The target was an autotransporter protein from Oscillatoriophycideae, possibly a single domain of it: MVSNLFDLGKVPLVQGTGREAALNHFTTEHRDLLFTRINHLQTTFGSQVKIMTLDFWDSFNQLQANPARFGFSNVTEPCLVTNPVVSVCSDPDSYFFWDQLHPSTAGQRAIAAVAQSSLQSTPEPATGGAIFFVSALAFIGRMIRKNP

The starting design was a 75-residue minibinder: MPFDPEEYKRRARAILRAFLEDPSVTDEEFDRAIAELNADFLRQNPTGPEADAVKQLMADIMKDAMREVFDELYA

Predicted structure:
Amino acid sequence: MVSNLFDLGKVPLVQGTGREAALNHFTTEHRDLLFTRINHLQTTFGSQVKIMTLDFWDSFNQLQANPARFGFSNVTEPCLVTNPVVSVCSDPDSYFFWDQLHPSTAGQRAIAAVAQSSLQSTPEPATGGAIFFVSALAFIGRMIRKNP
Amino acid sequence: MPFDPEEYKRRARAILRAFLEDPSVTDEEFDRAIAELNADFLRQNPTGPEADAVKQLMADIMKDAMREVFDELYA
Repeated sequence: MVSNLFDLGKVPLVQGTGREAALNHFTTEHRDLLFTRINHLQTTFGSQVKIMTLDFWDSFNQLQANPARFGFSNVTEPCLVTNPVVSVCSDPDSYFFWDQLHPSTAGQRAIAAVAQSSLQSTPEPATGGAIFFVSALAFIGRMIRKNP
Repeated sequence: MPFDPEEYKRRARAILRAFLEDPSVTDEEFDRAIAELNADFLRQNPTGPEADAVKQLMADIMKDAMREVFDELYA
């Protein structure tokens, strides 16, 4: 199973710094590279192997497009503010970001749930039909060993 | 030369820290530095399926490096 980054251009720490576009581009480019590699490997091995991905970038974008659907009233600002004075938002469970960088526990659970539902939409193969959850690193490492 | 993930990560972290700490570094300079780093390490490695594995490992290391640098600068 392989995962990407969510859009770092949208974390509270980055807002107002002028780095928003560069970090959006960095994480978008990383996502595009990952999917290009996975598609290439999937074509090489055909339908006998299913490579599973966790798309945190898309999951965050879905969450931001409709925050209330996922239980959030705020997906842009931190619940905990430490400068100039310490404050905590009135409803931490409705905030995606705990602080200027880190998702809250509720935020992390929501991202994981959205990403995992994409995996669960893939039907199991029939006979020999256990779904093989193979991390891309383990799979790629086996390719290197077999191909000296 | 085999791919050295520790050296790649060290260089990746240096580029990321310079970009995030120094406001005079432009977006184009940052993009160029990342591209040059990746080109350096890809020239040292084979093409074909083995190169695909190295590229995926580089992407995973770069992801971790960015997370680590953000955590360090915010701490």

The site was mostly helical. The binder's three helices met the target around Phe26, its first loop lay beside the target's Arg19, and its third helix ran past the target's His30 toward Leu8, Leu13 and Leu101. All structures and effects on binding described here were computed, not measured. Each mutant was compared with the parent sequence, meaning the best design so far, and its edits were kept only if it took over that role.

The first mutant was D22G + A53K. The binder's loop residue Asp22 made a backbone hydrogen bond with the target's Arg19, while Ala53 had no steady contact. It scored below the parent sequence, and the model could not place it reliably. Glycine may have loosened the loop, though Lys53 could also be responsible.

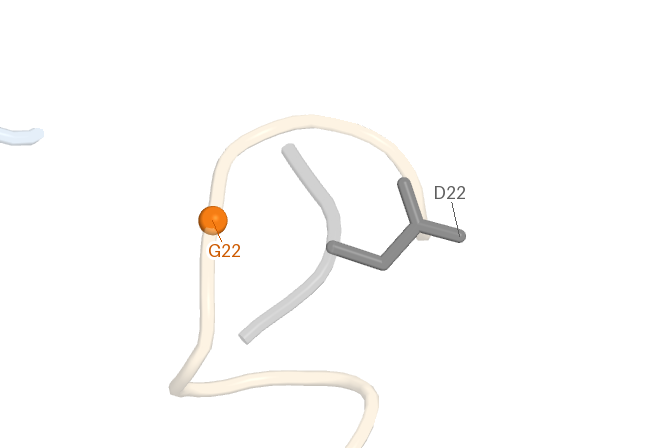
D22G overlaid on the parent's pose, with no target residue close enough to draw; close-ups show old side chains gray, new ones orange and target residues blue. Throughout, dashed lines are the polar contacts of just the one model drawn; only those that persist from model to model count as bonds in the text.

In D31E + D71E, Asp31 of the binder's second helix had grazed the target's His25, and Asp71 of the third had hydrogen-bonded to the target's His102. This mutant was more likely to bind, by the model, and became the parent sequence. Glu31 still only grazed His25, and Glu71 merely brushed Leu101, so the contacts do not explain the gain.

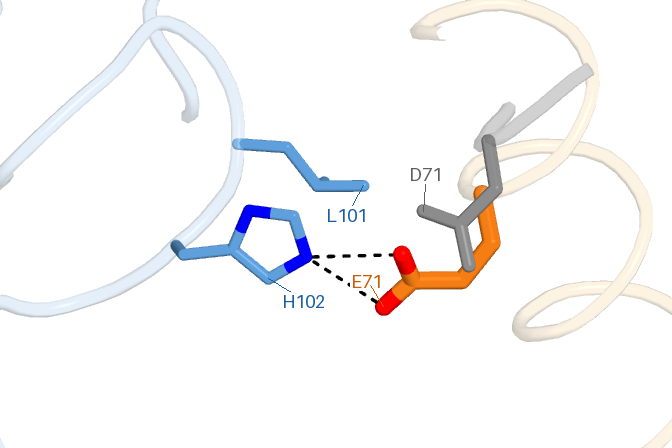
D71E beside the target's Leu101 and His102.

L57E + Y74L changed Leu57, which had no steady partner, and Tyr74, which hydrogen-bonded to the target's Asp99 and lay against Gln100 and His102. It scored about level with the parent sequence, which stayed. Glu57 formed a salt bridge with the target's Arg145, while Leu74 kept only faint contacts; gain and loss may have cancelled.

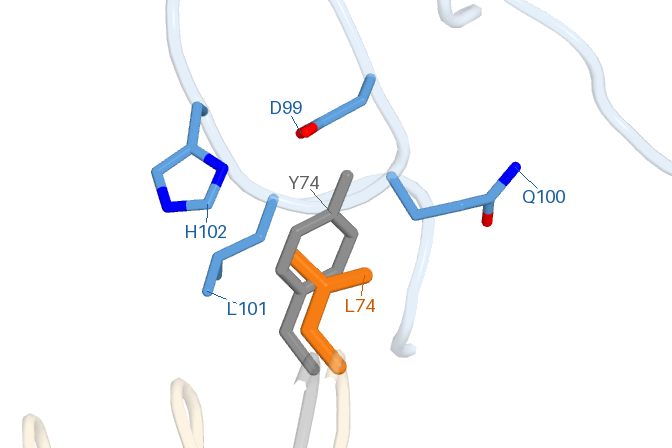
Y74L with the target's Asp99, Gln100, Leu101 and His102.

Next came M66L + E71D. The binder's Met66 rested on the target's Leu8 and Phe26, and Glu71 brushed Leu101. The mutant scored far below the parent sequence and had no dependable pose. Asp71 had been tolerated in the starting design, so suspicion fell on Leu66.

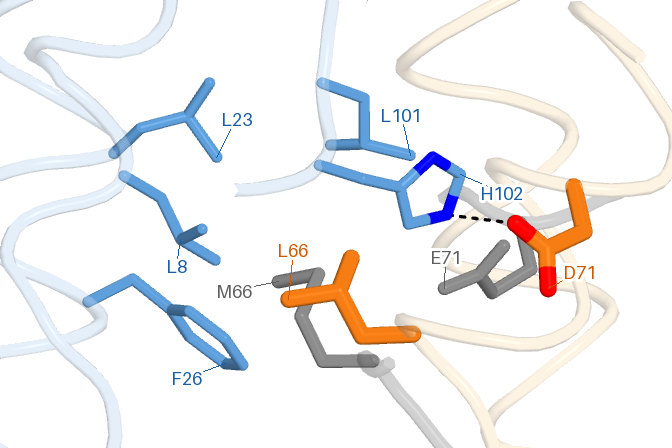
M66L + E71D among the target's Leu8, Leu23, Phe26, Leu101 and His102.

V25D + M62E replaced Val25, whose backbone bonded to the target's Arg19, and Met62, which leaned on the target's Phe26. By the model, binding became much less likely, with no convincing placement. Burying a carboxylate against an aromatic ring is costly and may explain this, though the loop changed too.

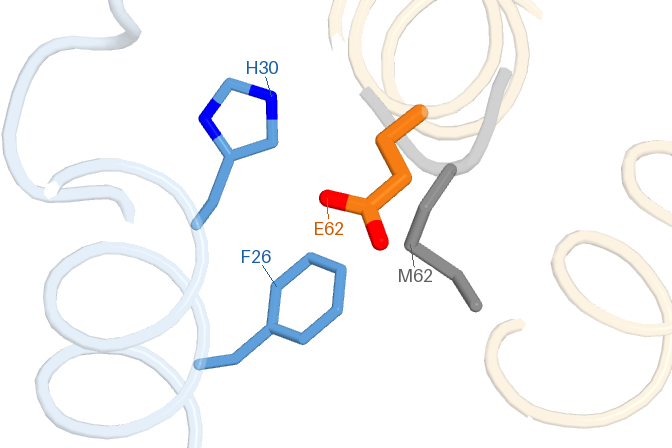
M62E near the target's Phe26 and His30.

V54L + M66L paired an edit at Val54, which had no steady contact, with another at Met66, still against the target's Leu8 and Phe26. The mutant fell far below the parent sequence, without a reliable pose. Two losses sharing M66L suggested that branched leucine fitted less well than slender, flexible methionine, although the edit was never tested alone.

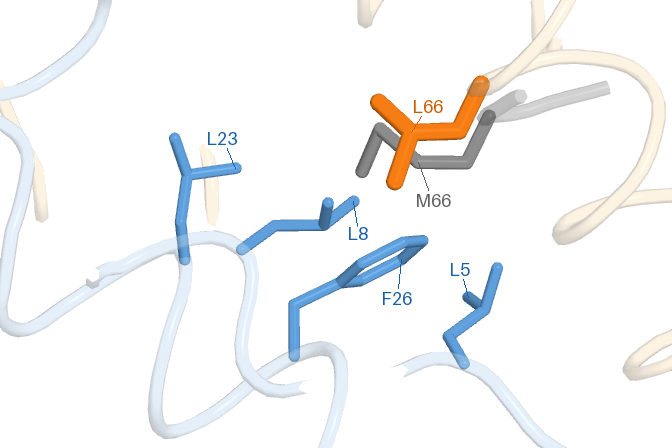
M66L with the target's Leu5, Leu8, Leu23 and Phe26.

A59S altered a third-helix alanine whose backbone hydrogen-bonded to the target's His30. It scored above the parent sequence and replaced it. The pose shifted: Ser59 settled against the target's Leu33, while the binder's Lys55 and Lys63 left the target's Arg37 and Asn4, respectively. The benefit may have come from this reseating more than from the hydroxyl itself.

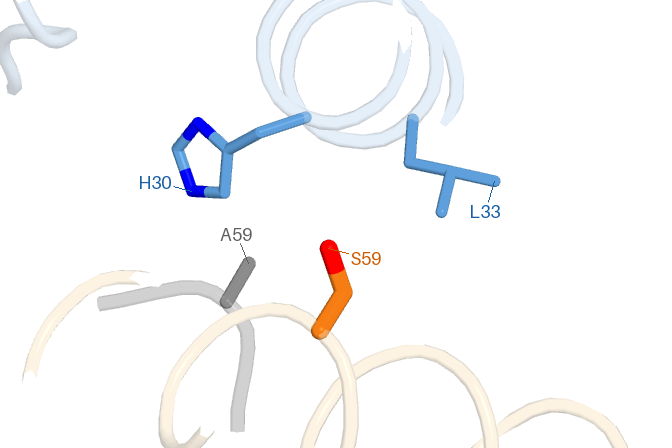
A59S beside the target's His30 and Leu33.

K63A + R67P removed two positive charges from the third helix. Lys63 had lain against the target's Leu5 and His30, and Arg67 had no steady partner. The model made this mutant much more likely to bind, and both edits were carried forward. Ala63 kept the His30 contact, Pro67 met the target's Phe139, and the binder's Asp60 gained a hydrogen bond to His30, although a few contacts elsewhere were lost. Smaller side chains probably let the helix sit closer, but neither edit can take sole credit.

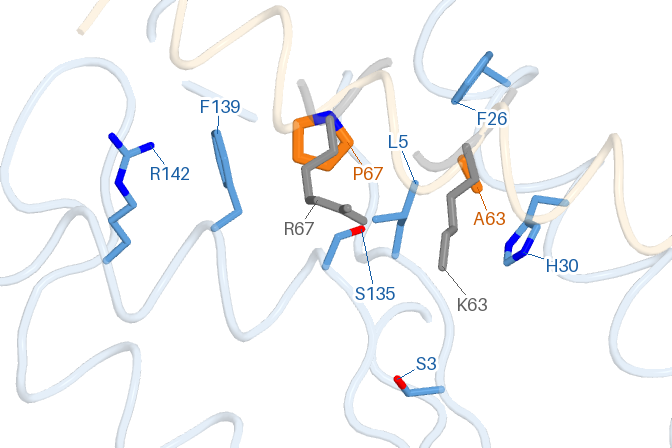
K63A + R67P with target residues including Leu5, His30 and Phe139.

M66F changed only the methionine, now nestled among the target's Leu8, Leu23 and Phe26. It scored far below the parent sequence, and no trustworthy pose emerged. Hydrophobicity alone seemed insufficient: a rigid ring, like leucine's branch, probably could not follow the shape of this pocket.

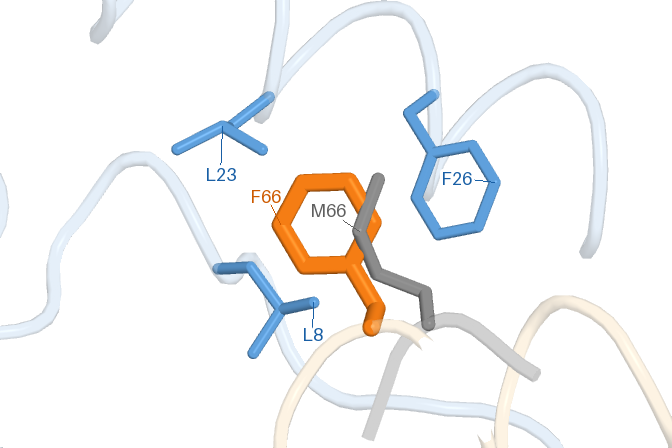
M66F among the target's Leu8, Leu23 and Phe26.

In F19L + S24K, the first helix's Phe19 had covered the target's Arg19 and Ala22 and made a backbone hydrogen bond to that arginine, which Ser24 only skimmed. Binding was far less likely, by the model, and the placement was uncertain. Losing the ring or putting lysine near arginine could each be the cause.

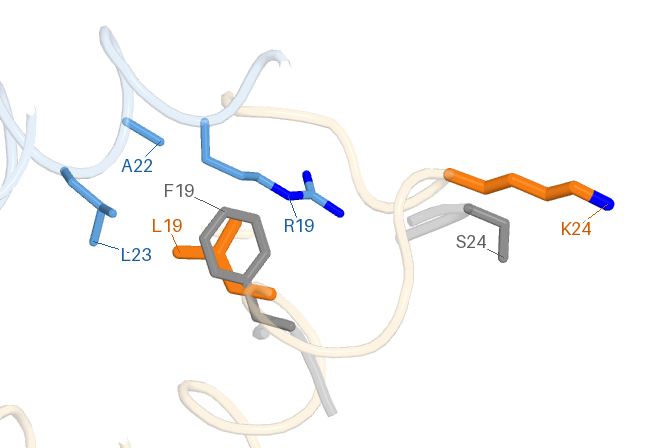
F19L + S24K by the target's Arg19, Ala22 and Leu23.

L16V + P23N changed Leu16, which pressed on the target's Phe26, and the loop's Pro23, in slight contact with the target's Arg19. This mutant ended far below the parent sequence, with no settled pose. Valine has less reach and suits helices less well, and losing proline may have slackened the loop.

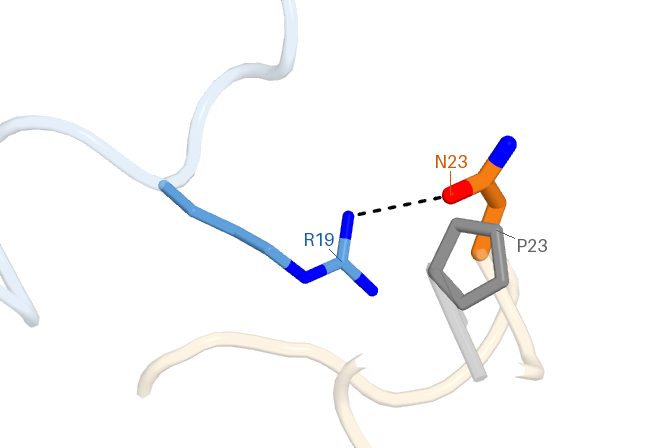
P23N next to the target's Arg19.

Q56D + D60T involved Gln56, which lay against the target's Arg37, and Asp60, hydrogen-bonded to the target's His30. It scored far below the parent sequence. Asp56 did form a salt bridge with Arg37, but Thr60 had no steady partner and the binder's Pro67 lost the target's Phe139. The new ion pair apparently could not offset those losses.

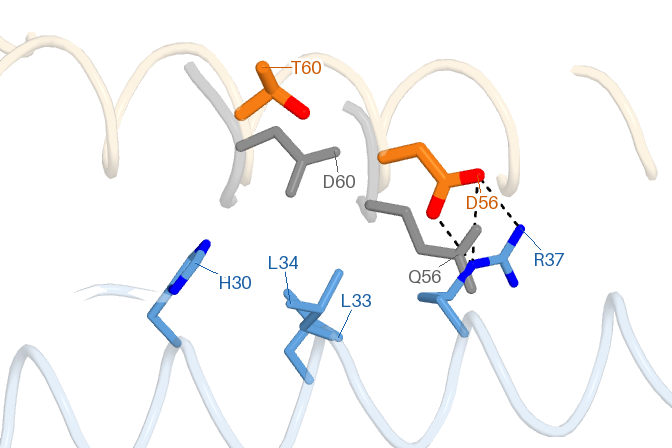
Q56D + D60T facing the target's His30, Leu33, Leu34 and Arg37.

P67L replaced the proline resting on the target's Phe139. The mutant was less likely to bind, by the model. Leu67 contacted the target's Leu5 instead, and the binder's Met66 and Phe30 lost the target's Leu8 and Phe26, respectively. Proline usually disturbs helices, but here its compact ring or a local bend seemed useful.

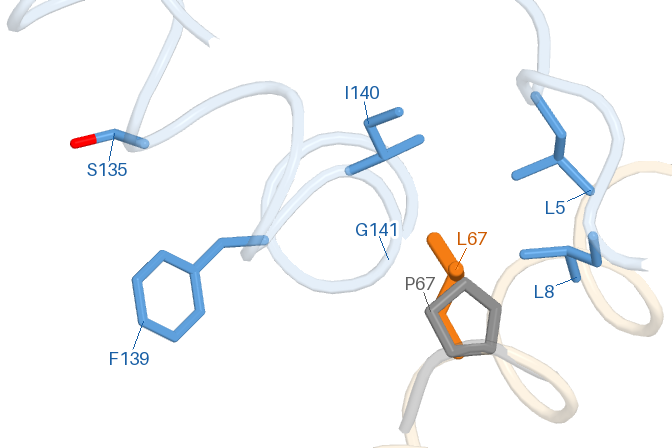
P67L with target residues including Leu5, Leu8 and Phe139.

I61S edited a third-helix isoleucine with no steady target contact. It scored far below the parent sequence. Ser61 made no steady contact either, and the binder's Tyr74 even gained one with the target's Gln100. The interface offered no explanation; Ile61 may have supported the binder's own core.

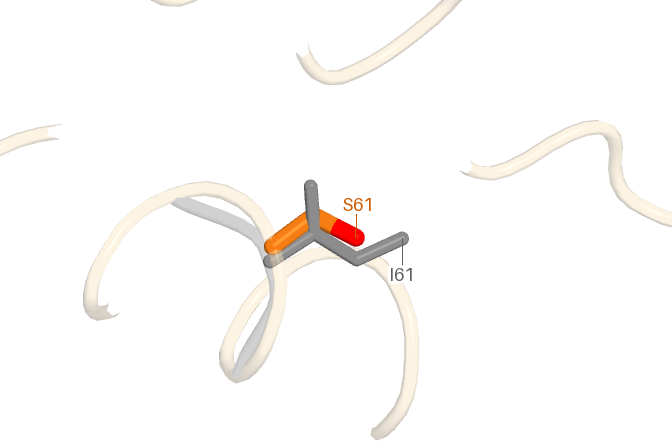
I61S, with no target residue close enough to draw.

In I34M + E71K, the second helix's Ile34 had touched the target's Phe26, and Glu71 had grazed the target's Leu101, His102, Arg142 and Met143. The model judged binding much less likely and found no firm pose. Lys71 may have been repelled by Arg142, or Met34 may have fitted Phe26 poorly.

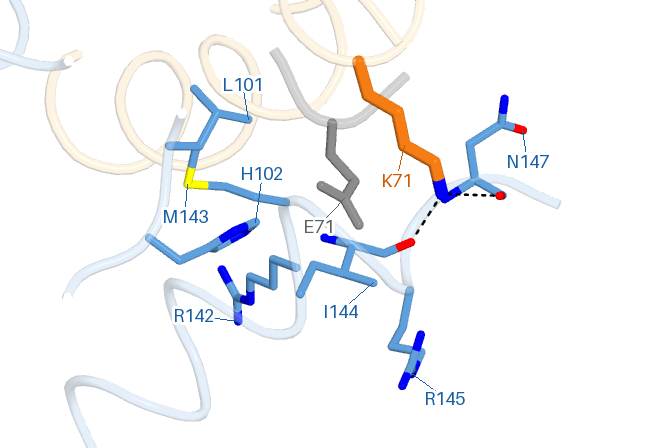
E71K near target residues including Leu101, His102, Arg142 and Met143.

S24A + P67S changed Ser24, at the fringe of the target's Arg19, and Pro67, on the target's Phe139. The mutant scored below the parent sequence. Ala24 had no steady contact, Ser67 just reached the target's Leu5, and the binder's Met66 again lost the target's Leu8. The resemblance to P67L suggested that proline helped seat its neighbor.

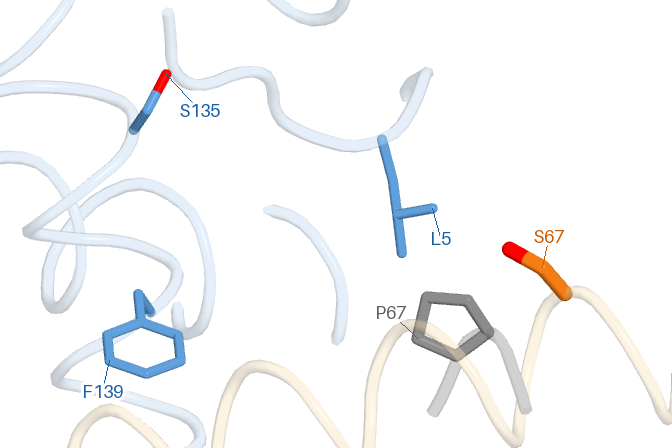
P67S with the target's Leu5, Ser135 and Phe139.

V25A + D60N altered two hydrogen-bonding residues: Val25, whose backbone met the target's Arg19, and Asp60, paired with the target's His30. It came out far below the parent sequence and could not be placed confidently. Asparagine keeps aspartate's size, so the charge may have mattered, though alanine could also have weakened the loop.

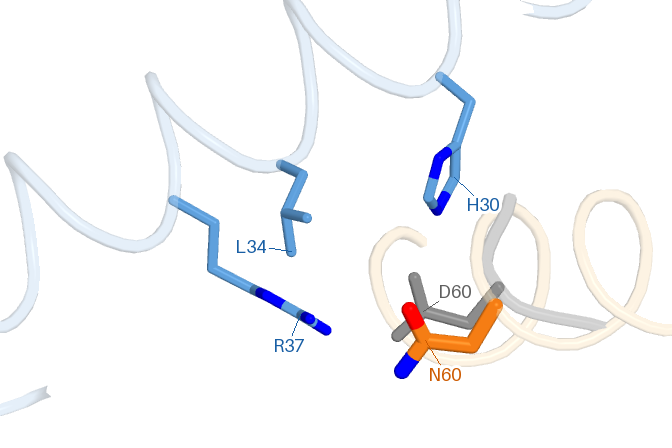
D60N overlaid on the parent's pose, with the target's His30, Leu34 and Arg37.

Q56E + E71L revisited Gln56, against the target's Arg37, and Glu71, loosely near the target's His102 and Arg142. By the model, this mutant was far less likely to bind, and its pose was unreliable. Both mutants lacking an acid at 71 had now lost heavily, but so had both with an acid at 56, leaving the cause unresolved.

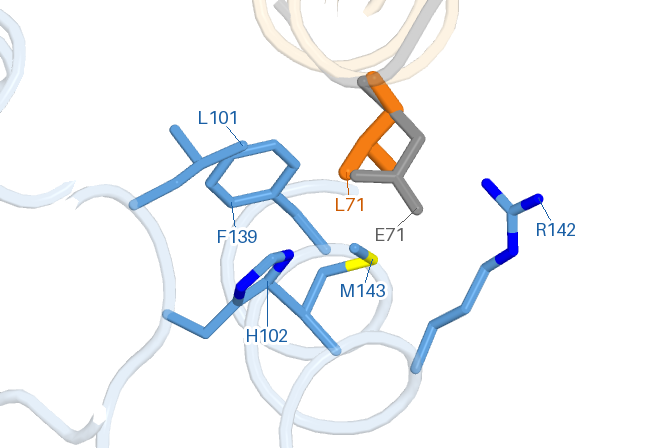
E71L overlaid on the parent's pose, with target residues including His102 and Arg142.

D27I + I34Y changed Asp27, which sat on the target's Ala22, and Ile34, on the target's Phe26. It scored far below the parent sequence, with no credible pose. Tyrosine may have crowded Phe26, while isoleucine removed a negative charge near the target's Arg19.

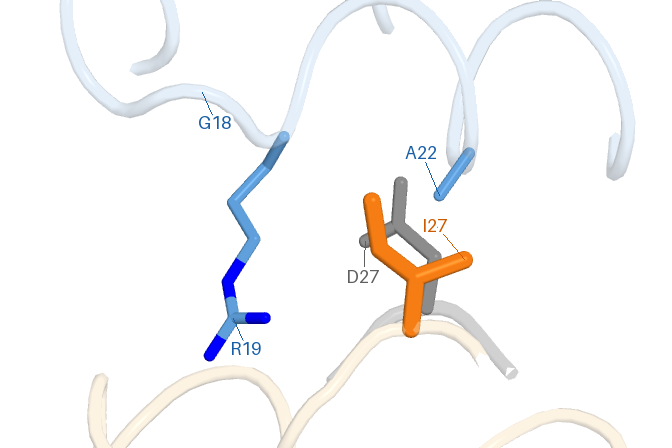
D27I overlaid on the parent's pose, with the target's Gly18, Arg19 and Ala22.

The best design carried D31E + A59S + K63A + R67P + D71E and was much more likely to bind than the start, by the model, with a confidently predicted interface: MPFDPEEYKRRARAILRAFLEDPSVTDEEFERAIAELNADFLRQNPTGPEADAVKQLMSDIMADAMPEVFEELYA

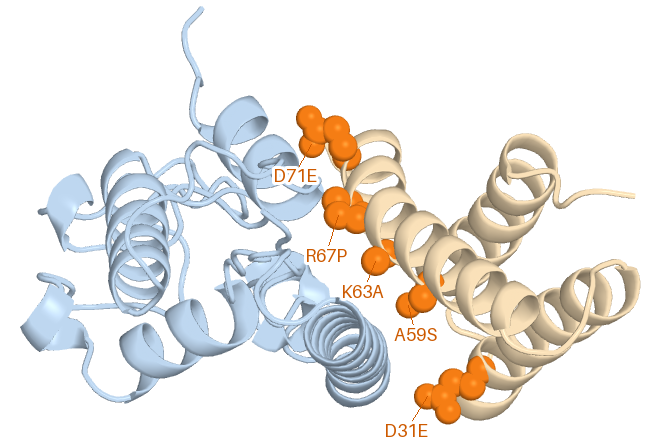
The final complex, target pale blue and binder pale orange, with side chains that differ from the start as orange spheres.

The predictions favor a binder that surrounds the target's Phe26 with hydrophobic side chains, here Leu16, Phe30, Ile34, Met62 and Met66. Position 66 appears to need flexible methionine, which also reaches the target's Leu8 and Leu23, while the binder's Phe70 covers the target's Leu13, Val14 and Leu101. The target's Arg19 is held by the backbone of binder residues 19, 22 and 25, with the binder's Phe19 ring alongside.

Along the third helix, the predictions favor small residues at 59 and 63, aspartate at 60 for the target's His30, proline at 67 for the target's Phe139, and probably glutamate at 71. They argue against leucine or phenylalanine at 66, serine in place of Ile61 and, less certainly because those edits came in pairs, charge against the target's Phe26 or changes to the loop beside its Arg19. Neither mutant that added a salt bridge scored above its parent.